Our target comes from a two-component hybrid sensor and regulator of Sandaracinus amylolyticus: MDVVIVDDHDDTREVAAEVLRLQGFAVRDFARAEDALDAMESEPPRAAIIDLTLGAMSGEDLARKLRSTGTADHVALVAMTGHTSARENEERLWDCVLIKPVDPFDLARTLRDIVAQK

Our starting binder is a nanobody, numbered sequentially rather than by an antibody scheme: QVQLQESGGGLVQAGGSLRLSCAASGNTSGIREMGWYRQAPGKERELVASIFSDGSTEYADSVKGRFTISRDNAKNTVYLQMNSLKPEDTAVYYCAAVADIGGYENGLRVLYMRYWGQGTQVTVSS

Structure prediction before any mutation:
Amino acid sequence: MDVVIVDDHDDTREVAAEVLRLQGFAVRDFARAEDALDAMESEPPRAAIIDLTLGAMSGEDLARKLRSTGTADHVALVAMTGHTSARENEERLWDCVLIKPVDPFDLARTLRDIVAQK
Amino acid sequence: QVQLQESGGGLVQAGGSLRLSCAASGNTSGIREMGWYRQAPGKERELVASIFSDGSTEYADSVKGRFTISRDNAKNTVYLQMNSLKPEDTAVYYCAAVADIGGYENGLRVLYMRYWGQGTQVTVSS
């Protein structure tokens, strides 16, 4: 399964990417939303896991761009957040919202379940 | 997990009517929203209509006045009554449900998850 991770916290992102690769995922990981957007528009993944607390471009802005171009029609969009409110999905951007911390071993099973439904 | 089963699609003449159904099964107690999306060939999937747990509804501008969403709580089923159909309504119609889990699933804390049906084809001929 081809997945993208977007998280500006290097240690967390690198560990998650390594664990998912060991679980059989083809992982592309990005610290910046802009780089992730370019990669996903060129080669759409099956799923994208996006930390909502990114730097200059927010995770919501990334998701809006993906939805507006049709890139995300076949991509499961998964948000990671520290705390959640109803506002995080007011625009119906996300297929799933996870509350941090997110254990990457458990994440692998959840990703397979979400993708199987699309 | 929630499973969604659509029915009621088909071929109809312009000006005609169709009624779509979507039955939800599985762990349905957390469902907070059900609705319909559609996707025409070469176009983005778009929201058509939603109904929320409090009974409020939302419609795309292109279908207001022609389509009505309703719900049968006893059957966990939503309906889309489509009247005055136009050729531009031709699409695959997908049922969607959003469940507010607010707890643990597969060891993760999940706020919510969206579920999709397989889709039903609606074709409106001139």

The site centers on a target strand, Cys96 to Ile99, flanked by loops and helices bearing acidic residues such as Asp95, Asp103 and Asp106. The binder's CDR3 loop lies alongside that strand, backbone to backbone. Every structure and outcome we discuss is computed, and none has been confirmed by experiment.

## Leu111Phe

We begin with Leu111Phe. The binder's leucine rests against target Thr84, Val97 and Ile99, and pairs its backbone with Val97. By the model's reckoning, this variant is a weaker binder than the baseline, our best design so far. The ring also reaches target Ser85 and Glu88, but binder Trp116 loses its hydrogen bond to target Asp95. Perhaps the extra bulk nudges the nanobody out of position.

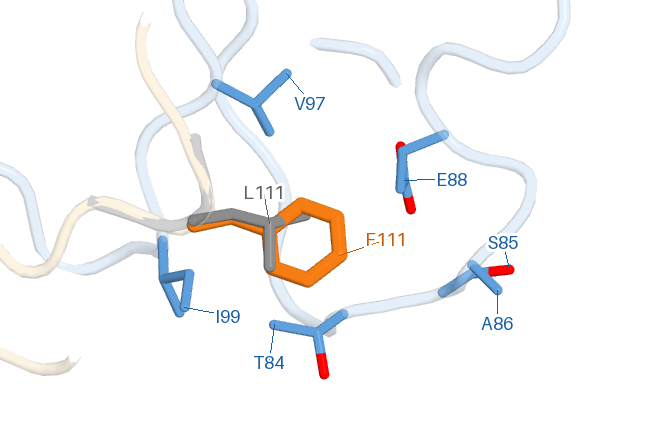
Leu111Phe near target Thr84, Val97 and Ile99, with the old side chain gray, the new one orange and target residues blue. These views use one predicted model apiece and draw its polar contacts as dashes; only those that persist from model to model count as bonds in the text.

## Leu108Phe

Leu108Phe replaces a leucine nestled among target Leu98, Val102, Asp106, Leu107 and Thr110. Carrying it, the nanobody is predicted to bind worse than the baseline. The ring misses target Leu107 and Thr110, and binder Asn106 loses its hydrogen bonds to that helix, suggesting a poor fit for something this large.

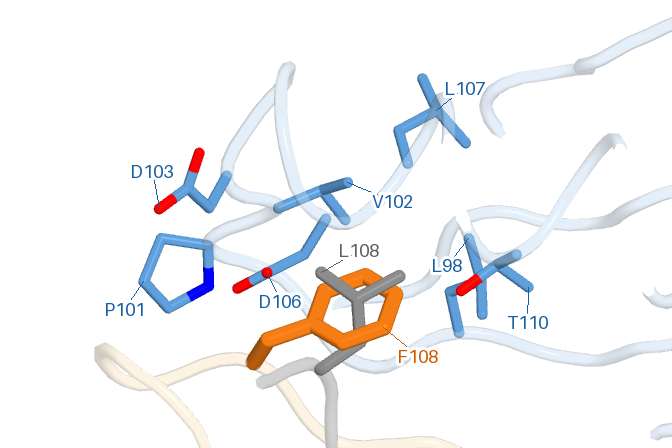
Leu108Phe among target Leu98, Val102, Asp106, Leu107 and Thr110.

## Arg114Asp

Now a charge reversal, Arg114Asp. The binder's arginine forms a salt bridge and a backbone hydrogen bond with target Asp95, though it also lies near the target's positive Arg67. The substitution greatly weakens predicted binding. The model cannot place this variant reliably, plausibly because attraction to Asp95 has become repulsion.

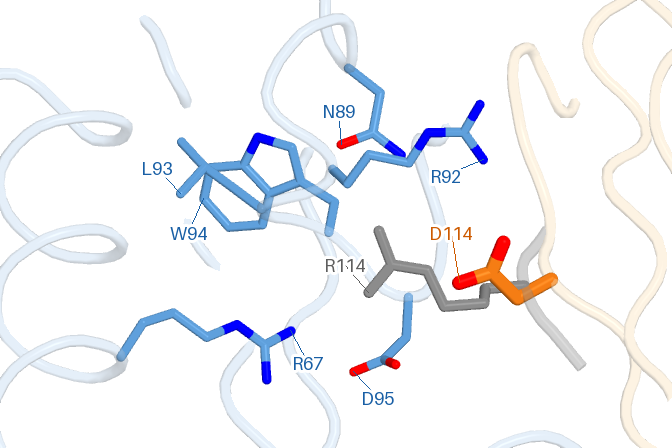
Arg114Asp beside target Arg67, Arg92 and Asp95.

## Ser50Ala

Over in CDR2, the binder's Ser50 only grazes target Arg92. Ser50Ala, placed in the baseline, leaves computed binding about where it was. Alanine is just as peripheral, so the hydroxyl probably contributes little. We keep serine.

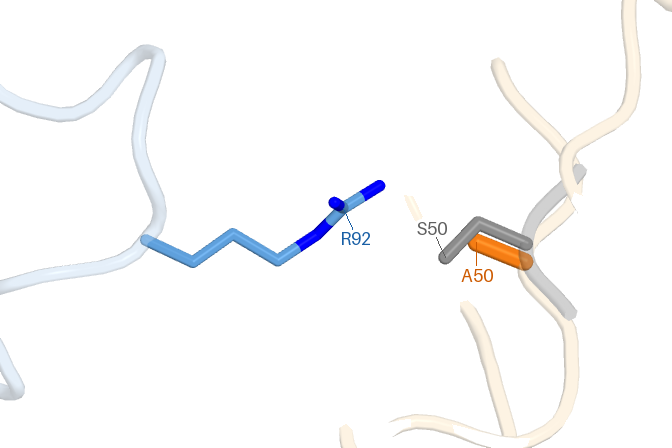
Ser50Ala next to target Arg92.

## Leu108Pro and Val110Thr

This variant combines Leu108Pro with Val110Thr. Both original residues lean on target Leu98, and the leucine extends to the neighboring helix. By the model's reckoning, the result is a far weaker binder than the baseline. No trustworthy arrangement emerges. Proline may distort the loop, or threonine may be too polar beside Leu98, but we cannot separate their effects.

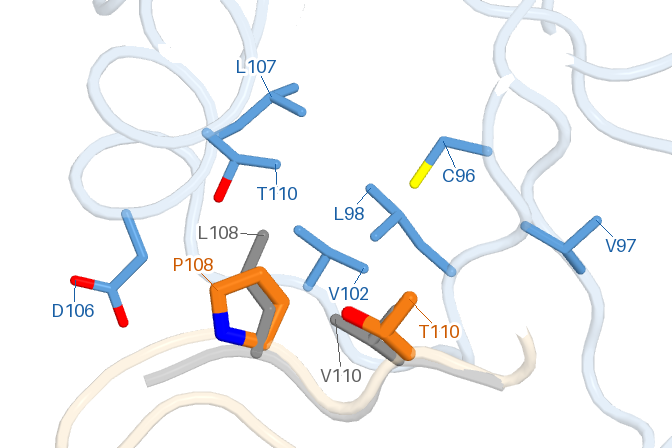
Leu108Pro and Val110Thr around target Leu98, Val102 and Asp106.

## Leu108Thr

Leu108Thr puts a small polar residue where the leucine meets target Leu98, Val102 and Asp106. With it, the nanobody is expected to bind better than the baseline. Threonine keeps those contacts and adds hydrogen bonds to target Asp106 and the backbone of Asp103. Binder Tyr104 also settles against the target helix, although binder Asn106 loosens its hold there. Threonine probably suits this partly greasy, partly polar spot because it offers both a methyl and a hydroxyl. This becomes our baseline.

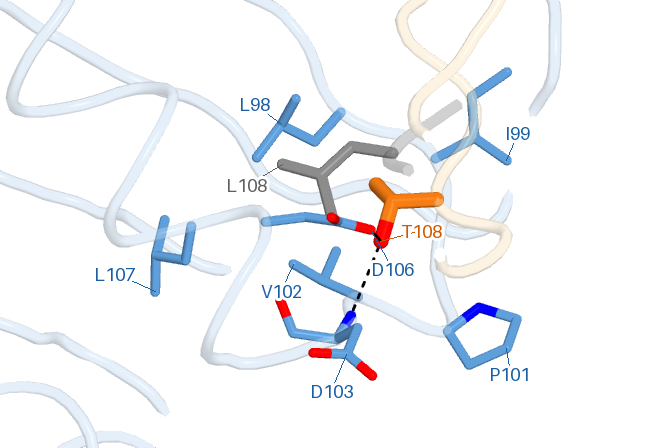
Leu108Thr with target Leu98, Val102, Asp103 and Asp106.

## Arg109Phe

Next door, the binder's Arg109 lies against target Ile99, their backbones hydrogen-bonded. Arg109Phe sharply weakens modelled binding. We have no dependable structure to inspect, but a rigid aromatic ring may interfere with the strand pairing.

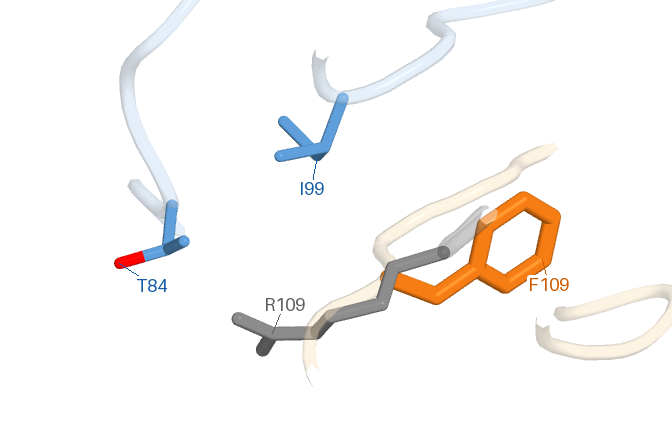
Arg109Phe near target Thr84 and Ile99.

## Tyr104Trp and Tyr112Phe

Here Tyr104Trp and Tyr112Phe arrive together. Binder Tyr104 touches target Asp106 and Arg109 and hydrogen-bonds to Thr110, while binder Tyr112 sits against target Val97. Placed in the baseline, the pair shifts predicted binding favorably.

Tryptophan preserves the tyrosine's contacts and extends to target Asp113. Phenylalanine retains the backbone bond to target Val97 and now meets Glu91 and Trp94 as well. Fuller aromatic packing is a likely explanation, though neither substitution can claim the credit alone. Both join Thr108 in the baseline.

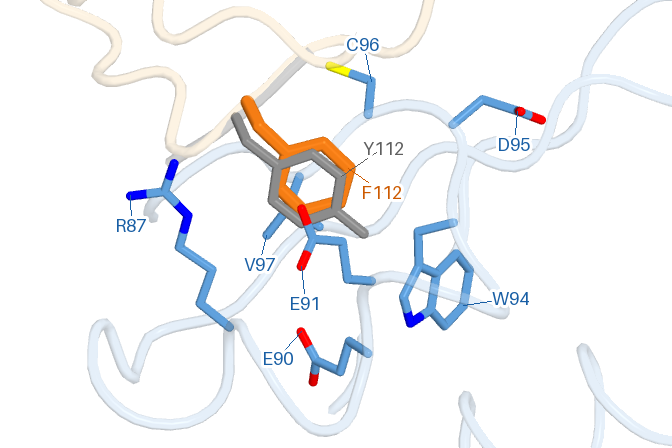
Tyr112Phe among target Glu91, Trp94 and Val97.

## Phe112Gly

Phe112Gly removes the ring lying against target Glu91, Trp94 and Val97. The model judges this variant a much weaker binder than the baseline. The backbone bond to Val97 survives, but the packing disappears. Strand pairing apparently cannot make up for that loss, and glycine's flexibility may add to the cost.

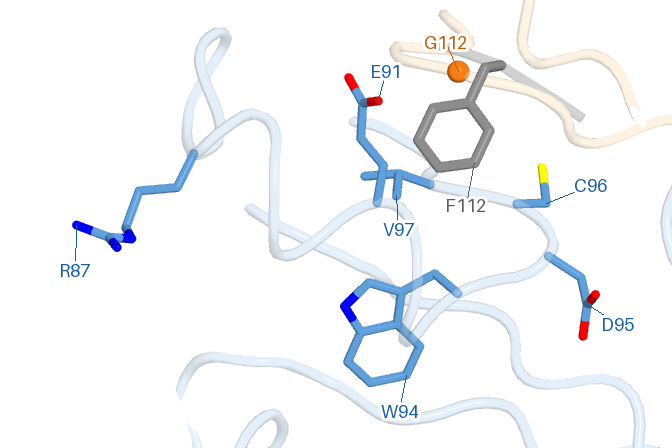
Phe112Gly beside target Glu91, Trp94 and Val97.

## Arg32Ile and Glu33Pro

Let's move to CDR1, with Arg32Ile and Glu33Pro. Binder Arg32 forms a salt bridge with target Glu91, while binder Glu33 sits near that same negative charge. Carrying both substitutions, the nanobody is predicted to bind far worse than the baseline. Its position on the target becomes uncertain. Losing the salt bridge could be responsible, as could proline's constraint on the loop.

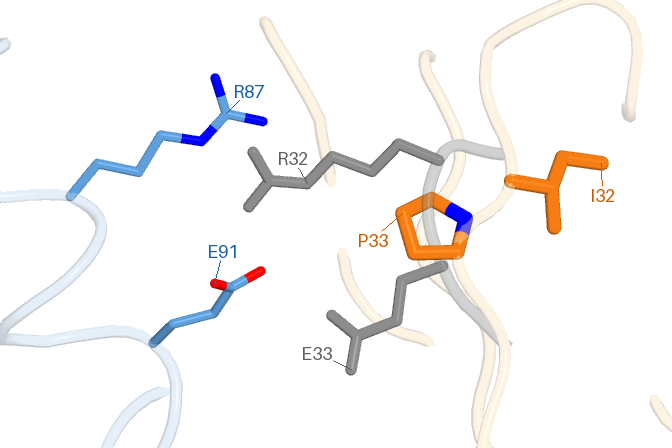
Arg32Ile and Glu33Pro, laid onto the baseline's pose, near target Arg87 and Glu91.

## Arg109Ile

We return to the binder arginine that pairs with target Ile99. Arg109Ile leaves computed binding essentially unchanged. Isoleucine maintains both the packing and the backbone bond. Set beside the phenylalanine result, this suggests that shape matters more here than charge. The baseline keeps arginine.

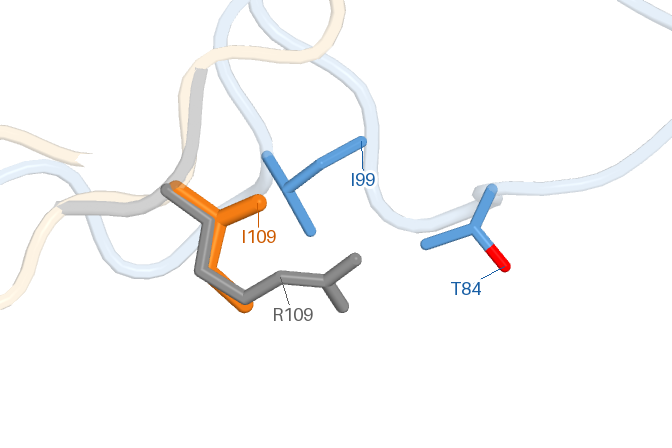
Arg109Ile near target Thr84 and Ile99.

## Tyr115Gln

The binder's Tyr115 hydrogen-bonds to target Asp113 and rests on Gln117. Introduced into the baseline, Tyr115Gln shifts modelled binding unfavorably. Glutamine still touches Gln117, but the hydrogen bond goes, and binder Trp104 and Met113 also lose contact with target Asp113. Tyrosine's reach may help hold this edge of the interface together.

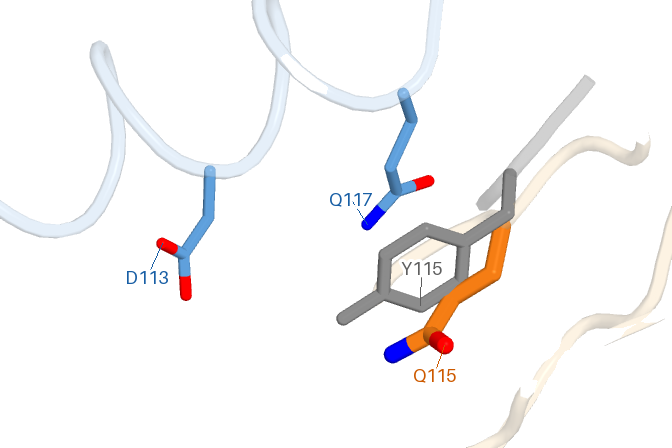
Tyr115Gln with target Asp113 and Gln117.

## Glu33Gln

Glu33Gln neutralizes the binder glutamate that sits near target Glu91. By the model's estimate, this variant is a weaker binder than the baseline. Glutamine hardly reaches Glu91, and some CDR3 packing rearranges. Relieving a repulsion should ordinarily help, so the contacts do not readily explain this result.

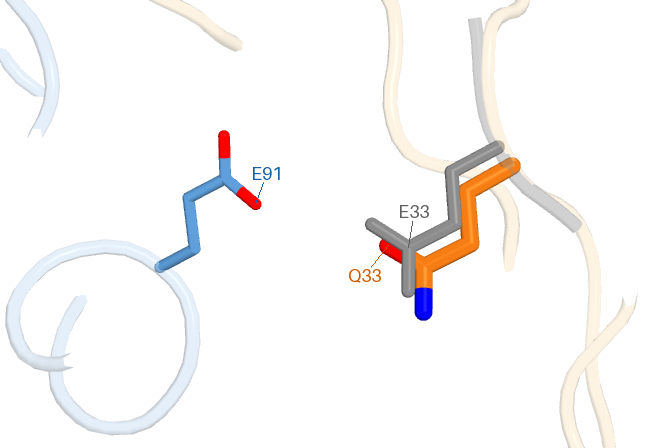
Glu33Gln next to target Glu91.

## Glu58Arg

Glu58Arg reverses the charge of a CDR2 residue that now only brushes target Arg92. Carrying it, the nanobody is expected to bind worse than the baseline. The new arginine lies close to Arg92, making repulsion the likely cause.

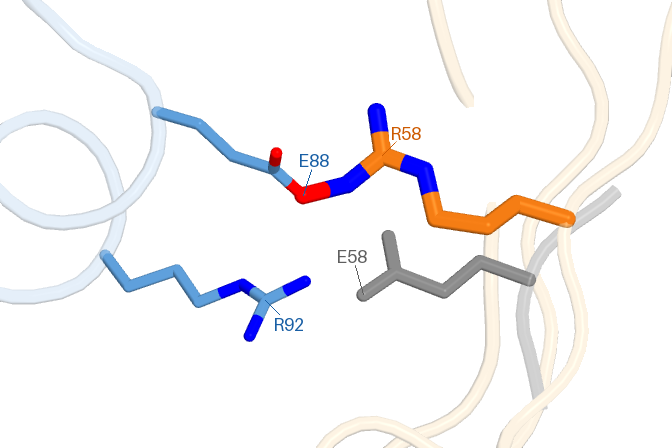
Glu58Arg near target Glu88 and Arg92.

## Asn106Thr

The binder's Asn106 touches target Asp103 and hydrogen-bonds to target Asp106 through both side chain and backbone. Asn106Thr weakens predicted binding. Threonine keeps a side-chain bond, but the backbone bonds from this position and binder Gly107 vanish. A branched side chain may disfavor the local loop shape.

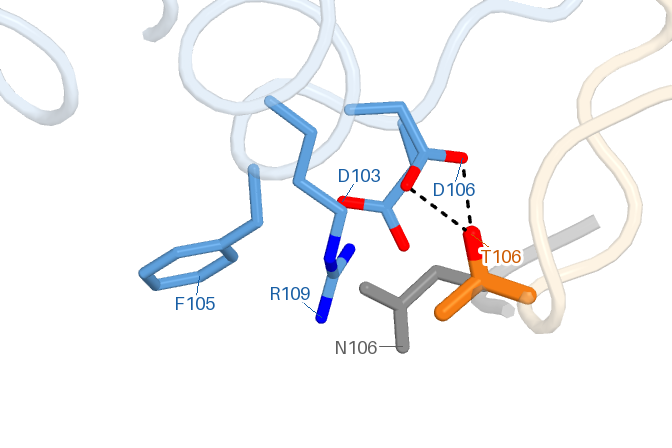
Asn106Thr beside target Asp103 and Asp106.

## What the predictions favor

Our best design carries Tyr104Trp, Leu108Thr and Tyr112Phe: QVQLQESGGGLVQAGGSLRLSCAASGNTSGIREMGWYRQAPGKERELVASIFSDGSTEYADSVKGRFTISRDNAKNTVYLQMNSLKPEDTAVYYCAAVADIGGWENGTRVLFMRYWGQGTQVTVSS

It is predicted to bind far better than the starting nanobody, with a confidently modelled interface.

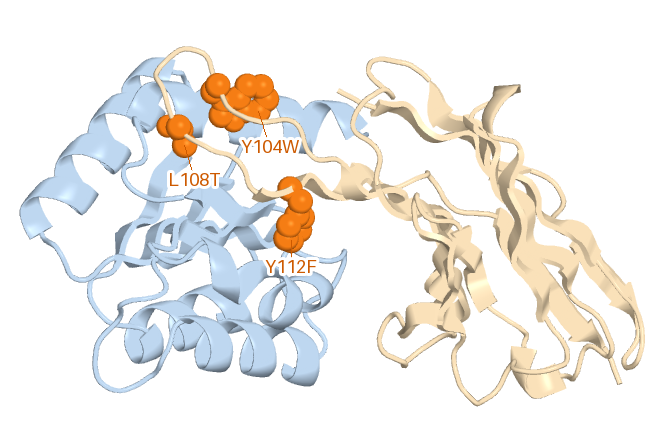
The final complex, with the target pale blue, the binder pale orange and the substituted side chains as orange spheres.

So what does this target want? The predictions favor a CDR3 whose backbone pairs with target Asp95, Val97 and Ile99. Along that stretch of the binder, they prefer arginine or isoleucine at 109, leucine at 111, an aromatic ring at 112 and arginine at 114. Facing the target helix, they favor asparagine at binder position 106, a small hydrogen-bonding threonine at 108 and tyrosine at 115. Tryptophan at 104 also fits, though it is tested only alongside Phe112.

They disfavor phenylalanine at binder positions 108, 109 and 111, glycine at 112, and charge reversals at 58 and 114. Both proline-containing variants fare badly, although each has a second substitution. Outside CDR3, the predictions favor keeping the binder's Arg32, Glu33 and Glu58 near target Glu91 and Arg92.